# Nanobody design against a Flavobacteriia cupin domain protein

The target is the quercetin 2,3-dioxygenase C-terminal cupin domain-containing protein from Flavobacteriia.

Target sequence: MHNDLALDVITFKVANSYKTNYETKENDSNKLIHRAYFKSNVLIVSDAISKDYSQIDTFVIYICTEVFVKVLLENKEYELAMGETILIPASIKKLELVPEKKSKLLEVYL

Starting nanobody (numbered sequentially, not by an antibody scheme): EVQLVESGGGVVQPGGSLRLSCAASGSIFSASLMAWYRQAPGKQRELVALITAMGYIKSADSVKGRFTISRVNAKDTVYLQMNSLRPEDTALYYCYMQYNSIVTRLEYWGQGTLVTVSS

Folding the sequences together gives this model.
Amino acid sequence: MHNDLALDVITFKVANSYKTNYETKENDSNKLIHRAYFKSNVLIVSDAISKDYSQIDTFVIYICTEVFVKVLLENKEYELAMGETILIPASIKKLELVPEKKSKLLEVYL
Amino acid sequence: EVQLVESGGGVVQPGGSLRLSCAASGSIFSASLMAWYRQAPGKQRELVALITAMGYIKSADSVKGRFTISRVNAKDTVYLQMNSLRPEDTALYYCYMQYNSIVTRLEYWGQGTLVTVSS
């Protein structure tokens, strides 16, 4: 119960904050919640995005909240559909996000 | 500071070819998405083609099979090979660079190079 409740609260807070913050820019990491123990951004993905994570030393979590996005890692690709989550290990510093149509992700890191 | 310098524009007849080049300054080219946009008089700027840092390519339907985007990271240069040119391809062509980190997004535009297709 505590684990389920904590996950629900985190998901609800991120989604709720996005709905109340209307100033977002497409294909950009829009700050949603930044705290001492985690940070989250919203990405509205309308075109391909190349991400460079070389300046951080932590993993990144993507949560797809609308439609789906392909996540390209070197020679591998993963499809992340609405409601799905993927963890990008800290050792992966470059990736690409490729939509078929406008999609939405949460980008969470420490 | 990044600067983008386009070249290769000019006047050609329908069916002709041109190769546009865009040289970028700065160290972030190889980690950046590169693109070509165009704007014809009285029209909105539109994406022509993009190429991601890892080589994924997307082109507008109107230019598929005719235009090819490419990049040479060692030269910090992106290219647009334009074949089978049509009068409707007449526009000012802009080089575009986008860099995305976890906290920073940087966008740069060139000044544009004019392509005119006329008989």
């Amino acid at each position: 119960m505590h684990n389920d409740l904590a996950l629900d609260v985190i998901t609800f807070k991120v989604a709720n904050s996005y709905k109340t913050n209307y100033e977002t820019k497409e294909n950009d990491s829009n700050k949603l919640i930044h705290r001492a123990y985690f940070k989250s951004n919203v990405l509205i993905v309308s075109d391909a995005i190349s991400k460079d994570y070389s300046q951080i030393d932590t993993f990144v979590i993507y949560i797809c909240t609308e439609v789906f996005v392909k996540v390209l890692l070197e020679n591998k690709e993963y499809e992340l559909a609405m409601g799905e989550t993927i963890l990008i290990p800290a050792s992966i510093k470059k990736l690409e996000l490729v939509p078929e149509k406008k999609s939405k992700l949460l980008e969470v890191y420490l | 500071e990044v600067q983008l310098v386009e070249s290769g524009g000019g006047v050609v007849q329908p069916g002709g070819s041109l190769r546009l080049s865009c040289a970028a300054s700065g160290s972030i080219f190889s980690a950046s998405l590169m693109a070509w946009y165009r704007q014809a008089p009285g029209k909105q700027r539109e994406l022509v083609a993009l190429i991601t840092a890892m080589g994924y390519i997307k082109s507008a339907d109107s230019v598929k099979g005719r235009f090819t985007i490419s990049r040479v990271n060692a030269k910090d240069t992106v290219y647009l090979q334009m074949n089978s040119l049509r009068p409707e391809d007449t526009a000012l062509y802009y080089c575009y660079m986008q860099y995305n980190s976890i906290v920073t997004r940087l966008e740069y535009w060139g000044q544009g190079t004019l392509v005119t297709v006329s008989s």

All structures and binding effects here are computer predictions, and none has been measured.

Mutant 1. Y56H and S101D are made together. Binder Tyr56 in CDR2 packs against target Ala48, Leu72 and Val98, and Ser101 in CDR3 hydrogen-bonds through its backbone to target Lys51. The pair is expected to reduce affinity, so the starting design remains the parent sequence. Asp101 keeps the backbone bond, while His56 loses Ala48. A smaller, more polar ring may cover this hydrophobic patch less well, though the new charge could also contribute.

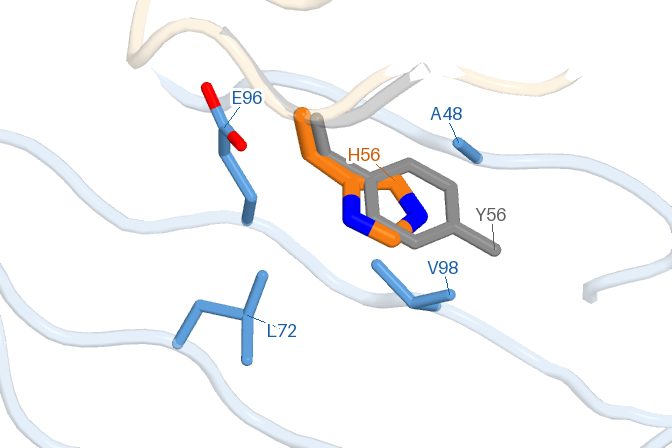
Y56H beside target Ala48, Leu72, Glu96 and Val98, with the old side chain in gray, the new one in orange and target residues in blue. Here and below, any dashes link polar atoms that lie close in one sampled model; the text goes by what most predictions agree on, which may be fewer bonds.

Mutant 2. This mutant combines L33S, M54Y and I102M. Binder Leu33 touches target Ala48, Met54 lies against target Leu73, Glu74, Leu95 and Glu96, and Ile102 packs on target Tyr53, Ile56, Glu107 and Tyr109. A large reduction in affinity is expected, and the parent sequence stays. The complex cannot be modelled reliably, so the loss cannot be traced to any one site.

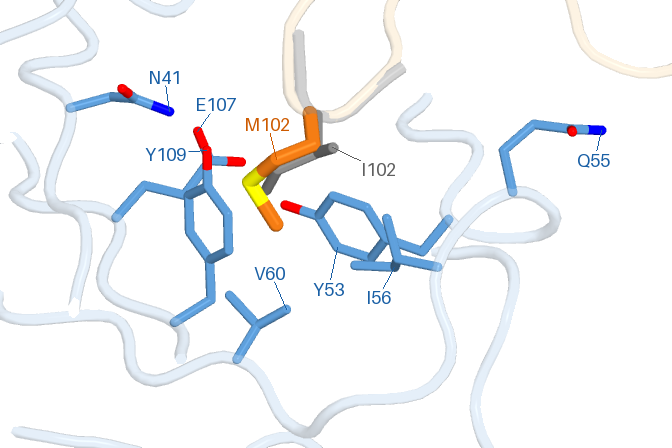
I102M with target Asn41, Tyr53, Ile56, Glu107 and Tyr109.

Mutant 3. N100Q lengthens a CDR3 residue that packs on target Ile49 and Lys51 and pairs backbone to backbone with target Asp52. Affinity is expected to be essentially unchanged, and Asn100 is retained. Gln100 keeps the backbone pairing and gains hydrogen bonds to target Lys51 and the Asn27 backbone, but leaves Ile49. The gains and the loss may cancel.

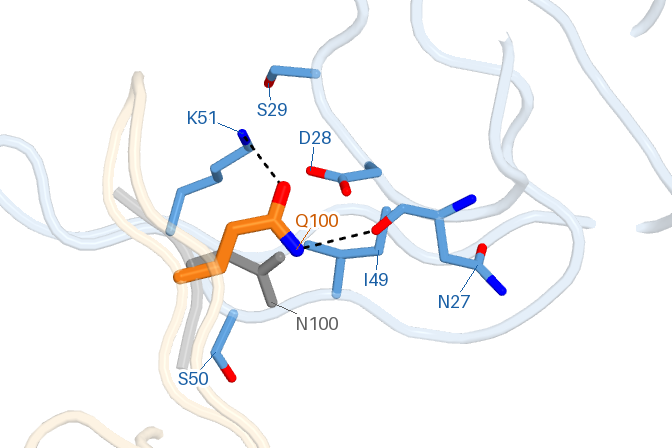
N100Q with target Asn27, Ile49, Ser50 and Lys51.

Mutant 4. E107W replaces the binder glutamate that forms a salt bridge with target Lys25. This is expected to reduce affinity and is not carried forward. The placement of the mutant is uncertain, but tryptophan cannot supply a countercharge for the lysine, and its bulk may also fit poorly.

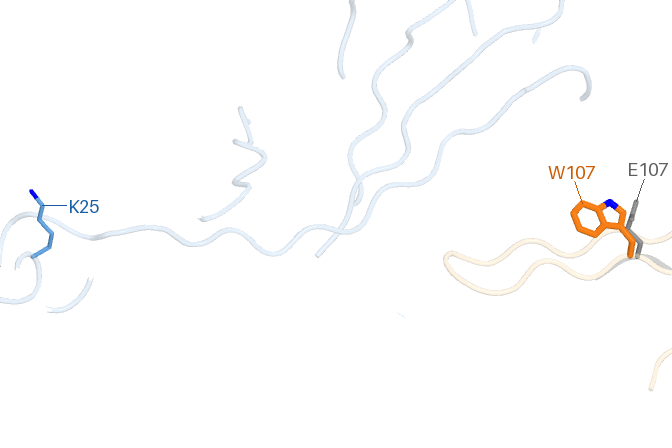
Binder replacement E107W next to target Lys25.

Mutant 5. G55N and Y56V alter neighboring CDR2 positions, where Gly55 only grazes target Glu96 and Tyr56 covers target Ala48, Leu72 and Val98. Together they are expected to reduce affinity, and both are dropped. No dependable binding geometry emerges. Valine may be too short for the patch, or the loop may need the backbone freedom of glycine.

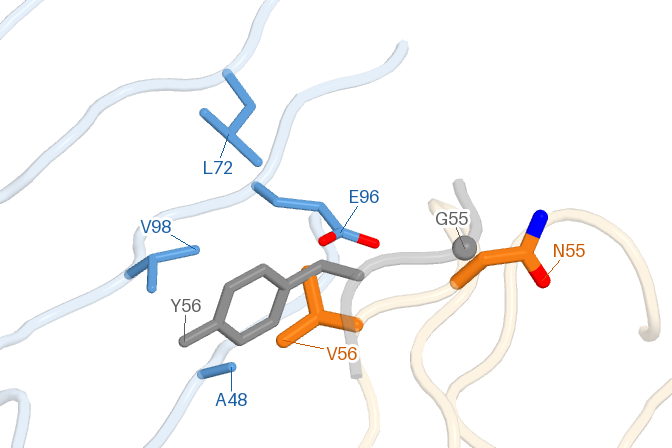
Y56V and G55N with target Ala48, Leu72, Glu96 and Val98.

Mutant 6. A53L enlarges a CDR2 residue whose backbone hydrogen-bonds to target Ser50 and Glu96. The replacement is expected to reduce affinity sharply, so Ala53 stays. The model finds no convincing arrangement for the complex. Backbone bonds require a close approach, which probably leaves too little room for leucine.

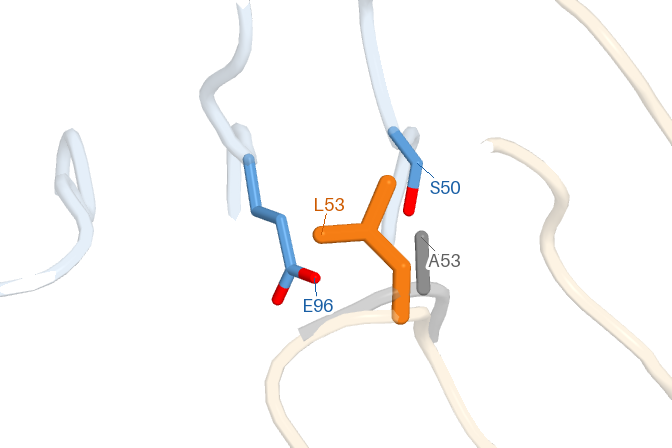
A53L with target Ser50 and Glu96.

Mutant 7. In T52R, the old binder threonine packs against target Glu96 and hydrogen-bonds to it. Arginine is expected to reduce affinity greatly and is not kept. Its contacts cannot be assigned with confidence. Although a positive charge might seem suited to a glutamate, the long side chain probably cannot fit where the compact threonine sits.

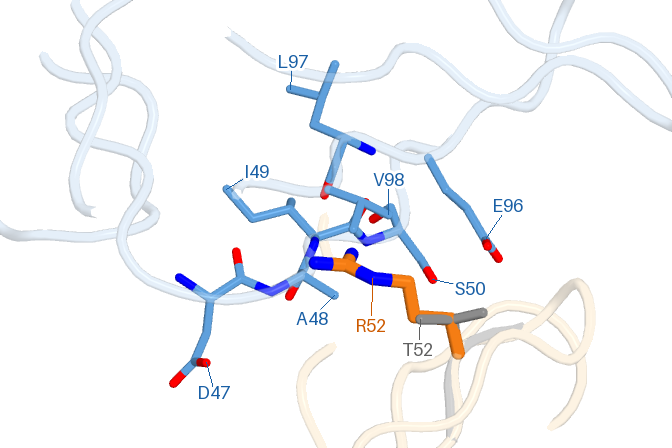
T52R, laid onto the parent sequence's pose, with target Asp47, Ala48, Ser50, Glu96 and Val98.

Mutant 8. R105L replaces a CDR3 arginine that packs on target Asn27 and Asp28, hydrogen-bonds to the Glu26 backbone and lies near the positive charge of Lys25. It is expected to enhance affinity greatly, and this mutant becomes the parent sequence. Leu105 packs on target Lys25 and Asp28, while binder Asn100 gains hydrogen bonds to target Lys51 and the Asn27 backbone. Relief of charge repulsion likely outweighs the lost arginine bond, and CDR3 may also settle better against this target loop.

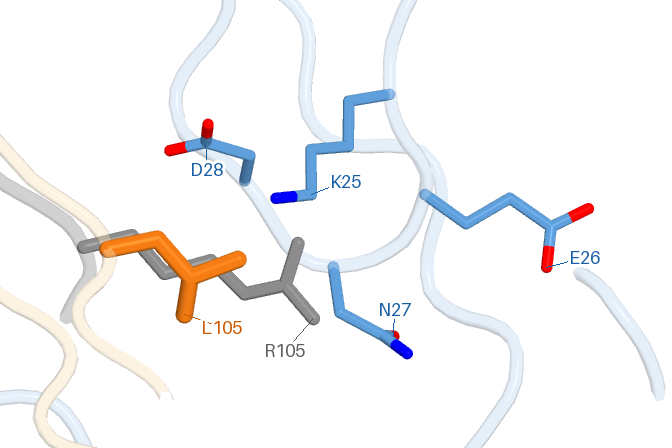
R105L with target Lys25, Glu26, Asn27 and Asp28.

Mutant 9. M54F, Q98R and I102H come together. Binder Met54 packs on target Leu73, Glu74, Leu95 and Glu96, Gln98 has no persistent contact, and Ile102 sits against target Tyr53, Ile56, Glu107 and Tyr109. The combination is expected to enhance affinity, and all three enter the parent sequence. Phe54 extends the packing to target Leu72 and Lys94, and Arg98 reaches target Asn27 and hydrogen-bonds to the Ala48 backbone. His102 leaves target Glu107 but makes a backbone bond to Asn41. Broader coverage probably offsets this loss and the loss of the Tyr56 contact with target Leu72 and the Asn100 bond to target Lys51, though no replacement can be credited alone.

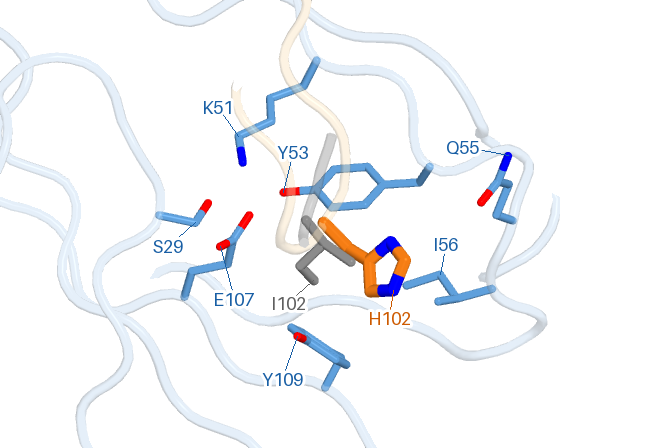
I102H with target Tyr53, Gln55, Ile56, Glu107 and Tyr109.

Mutant 10. F54W is paired with Y99I. Binder Phe54 spans target Leu72 to Glu74 and Lys94 to Glu96, and Tyr99 packs on and hydrogen-bonds to target Asp52. Affinity is expected to fall steeply, leaving the parent sequence unchanged. The predicted complex is too uncertain to read. Tryptophan may be oversized for its site, and the isoleucine side chain cannot hydrogen-bond to an aspartate.

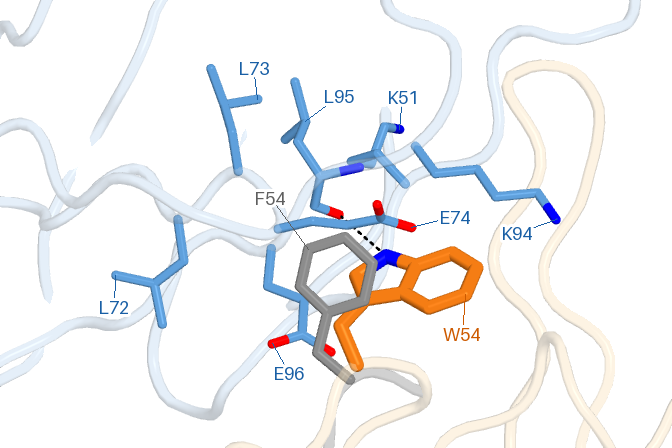
F54W with target Leu72, Leu73, Glu74, Lys94, Leu95 and Glu96.

Mutant 11. Y56A removes the binder ring that now packs on target Ala48 and Val98. This is expected to reduce affinity, so Tyr56 is kept. Ala56 loses that packing and only brushes target Glu96. As a single replacement, it supports the inference that this patch needs a large side chain, consistent with mutants 1 and 5.

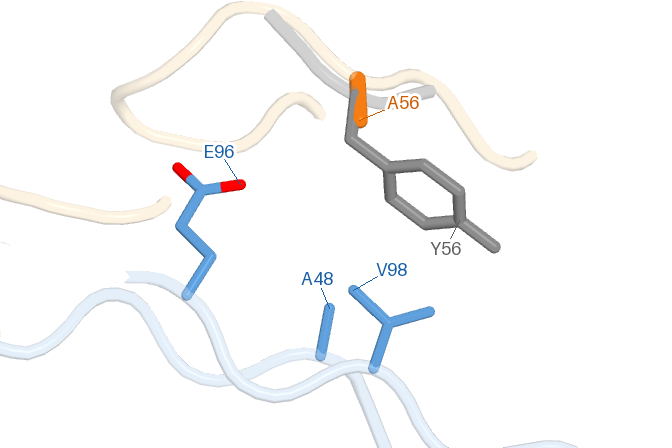
Y56A with target Ala48, Glu96 and Val98.

Mutant 12. V103I and L105A both lie in CDR3. Val103 makes only marginal contact with target Asp28, Ser29, His34 and Tyr109, and Leu105 packs on target Lys25 and Asp28. The pair is expected to enhance affinity and is carried into the parent sequence. Ile103 remains peripheral, while Ala105 trades side-chain packing for a backbone hydrogen bond to target Asp28. A smaller residue may let the loop approach more closely, but the two replacements are not tested separately.

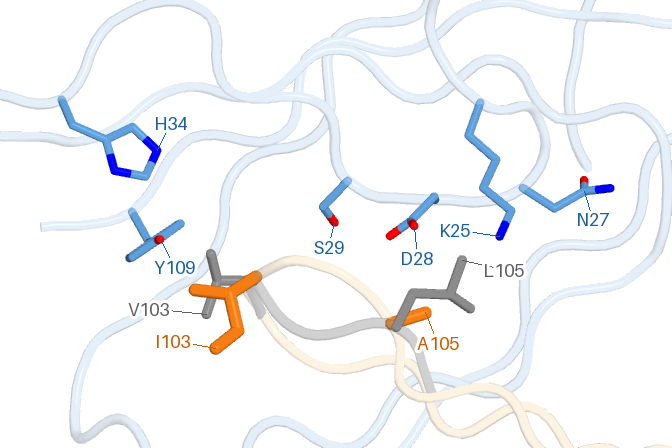
V103I and L105A with target Lys25, Asp28, Ser29, His34 and Tyr109.

Mutant 13. F54M, H102I and A105L restore earlier residues. Binder Phe54 covers the target surface around Leu72 and Lys94. His102 packs on target Tyr53, Ile56 and Tyr109, with backbone bonds to Asn41 and Tyr109, and the Ala105 backbone bonds to target Asp28. A large reduction in affinity is expected, and the parent sequence stands. Met54 no longer reaches target Leu72 or Lys94, and the backbone bonds at 102 and 105 disappear. Binder Ala31 also leaves target Asp52. Regained packing, including binder Leu33 on target Ala48, apparently does not compensate.

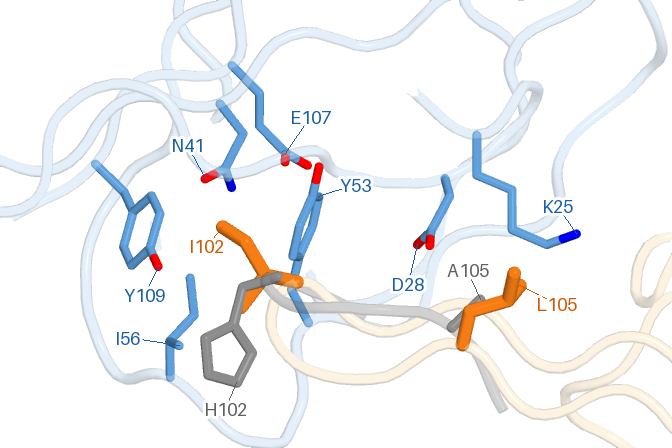
H102I and A105L with target Lys25, Asp28, Asn41, Tyr53, Ile56 and Tyr109.

Mutant 14. L50P and R98Y replace binder Leu50, which packs on target Asp47, and Arg98, which contacts target Asn27 and the Ala48 backbone. They are expected to reduce affinity strongly, and neither is kept. Pro50 makes no lasting contact, and Tyr98 hydrogen-bonds to target Asp28 instead. Binder Asn100 and Ser101 gain bonds, but the salt bridge from binder Lys58 to target Asp47 is lost, as are the backbone bonds from His102 to target Tyr109 and Ala105 to target Asp28. Such scattered changes suggest a shifted interface, perhaps because proline distorts the start of CDR2.

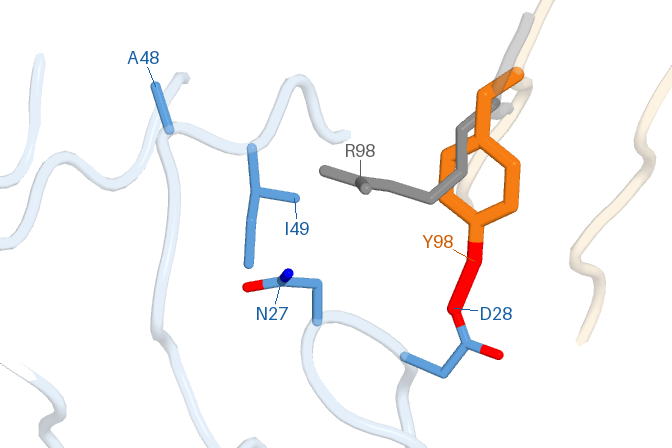
R98Y with target Asn27, Asp28, Ala48 and Ile49.

Mutant 15. R98A, H102N and A105G shrink three CDR3 residues. Arg98 bridges target Asn27 and Ala48, His102 sits among target Asn41, Tyr53, Ile56 and Tyr109, and Ala105 bonds to target Asp28. The set is expected to reduce affinity greatly and is discarded. Ala98 loses touch with the target, whereas Asn102 and Gly105 keep their predecessors' contacts, and Asn102 adds a bond to target Tyr109. Loss of the arginine is the most visible explanation, although glycine may also loosen the loop.

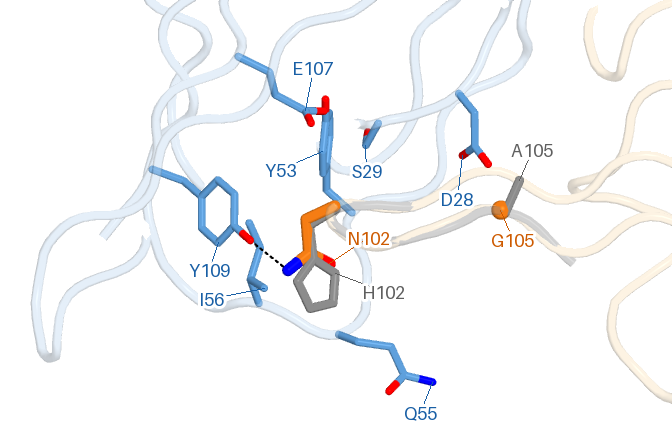
H102N and A105G with target Asp28, Ser29, Tyr53, Ile56 and Tyr109.

Mutant 16. Y99R and A105L change binder Tyr99, which packs on and hydrogen-bonds to target Asp52, and Ala105, whose backbone bonds to target Asp28. Expected affinity drops sharply, so the parent sequence is retained. Arg99 forms a salt bridge with target Asp52, and Leu105 keeps the backbone bond while adding packing. Binder His102 gains target Gln55, and Arg98 loses target Asn27. These mostly favorable-looking contacts do not explain the size of the drop.

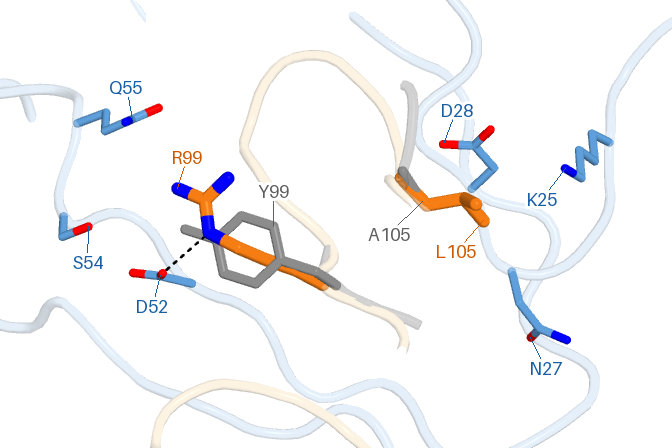
Y99R and A105L with target Lys25, Asn27, Asp28, Asp52 and Gln55.

Mutant 17. F54H and H102M replace binder Phe54, on the target surface around Leu72 and Leu95, and His102, against target Tyr53, Ile56 and Tyr109. The pair is expected to reduce affinity greatly and is not adopted. No trustworthy pose is obtained. Histidine may be too polar for the leucine-rich site, and flexible methionine may fit poorly at 102, but their effects cannot be separated.

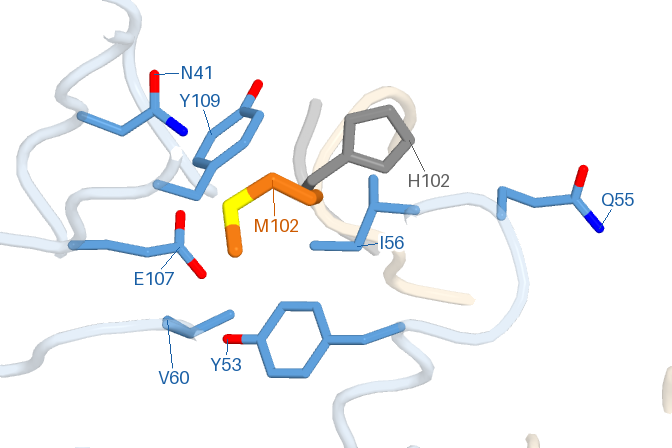
H102M with target Asn41, Tyr53, Ile56, Glu107 and Tyr109.

The best design overall is mutant 12, which differs from the start by M54F, Q98R, I102H, V103I and R105A. It is expected to have much higher affinity, and its interface is modelled with confidence.

Final nanobody: EVQLVESGGGVVQPGGSLRLSCAASGSIFSASLMAWYRQAPGKQRELVALITAFGYIKSADSVKGRFTISRVNAKDTVYLQMNSLRPEDTALYYCYMRYNSHITALEYWGQGTLVTVSS

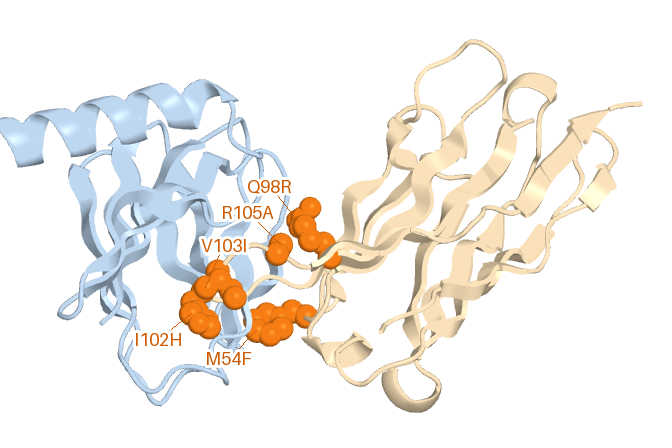
The final complex, with the target in pale blue, the binder in pale orange and the side chains that differ from the start as orange spheres.

In CDR2, the predictions favor compact residues at the closest approach and aromatic rings beside them. Binder Thr52 and Ala53 hydrogen-bond at target Glu96 and Ser50, Phe54 covers the surface around target Leu72 and Leu95, and Tyr56 covers target Ala48 and Val98. Binder Leu50 and Lys58 meet target Asp47 with packing and a salt bridge.

In CDR3, they favor arginine at 98 to reach target Asn27 and Ala48, tyrosine at 99 against target Asp52, and histidine at 102 against target Tyr53, Ile56 and Tyr109, although these preferences all come from combined replacements. Position 100 accepts asparagine or glutamine, both pairing with the target Asp52 backbone. Near target Lys25, the preference is for glutamate at binder 107 and an uncharged residue at 105, with alanine in the best design.

Single replacements argue against a large side chain at 52 or 53, loss of the ring at 56, arginine at 105 and tryptophan at 107. Proline at 50, tyrosine, tryptophan or histidine at 54, and methionine at 102 appear only in combinations expected to reduce affinity greatly, so they warrant caution without being individually ruled out.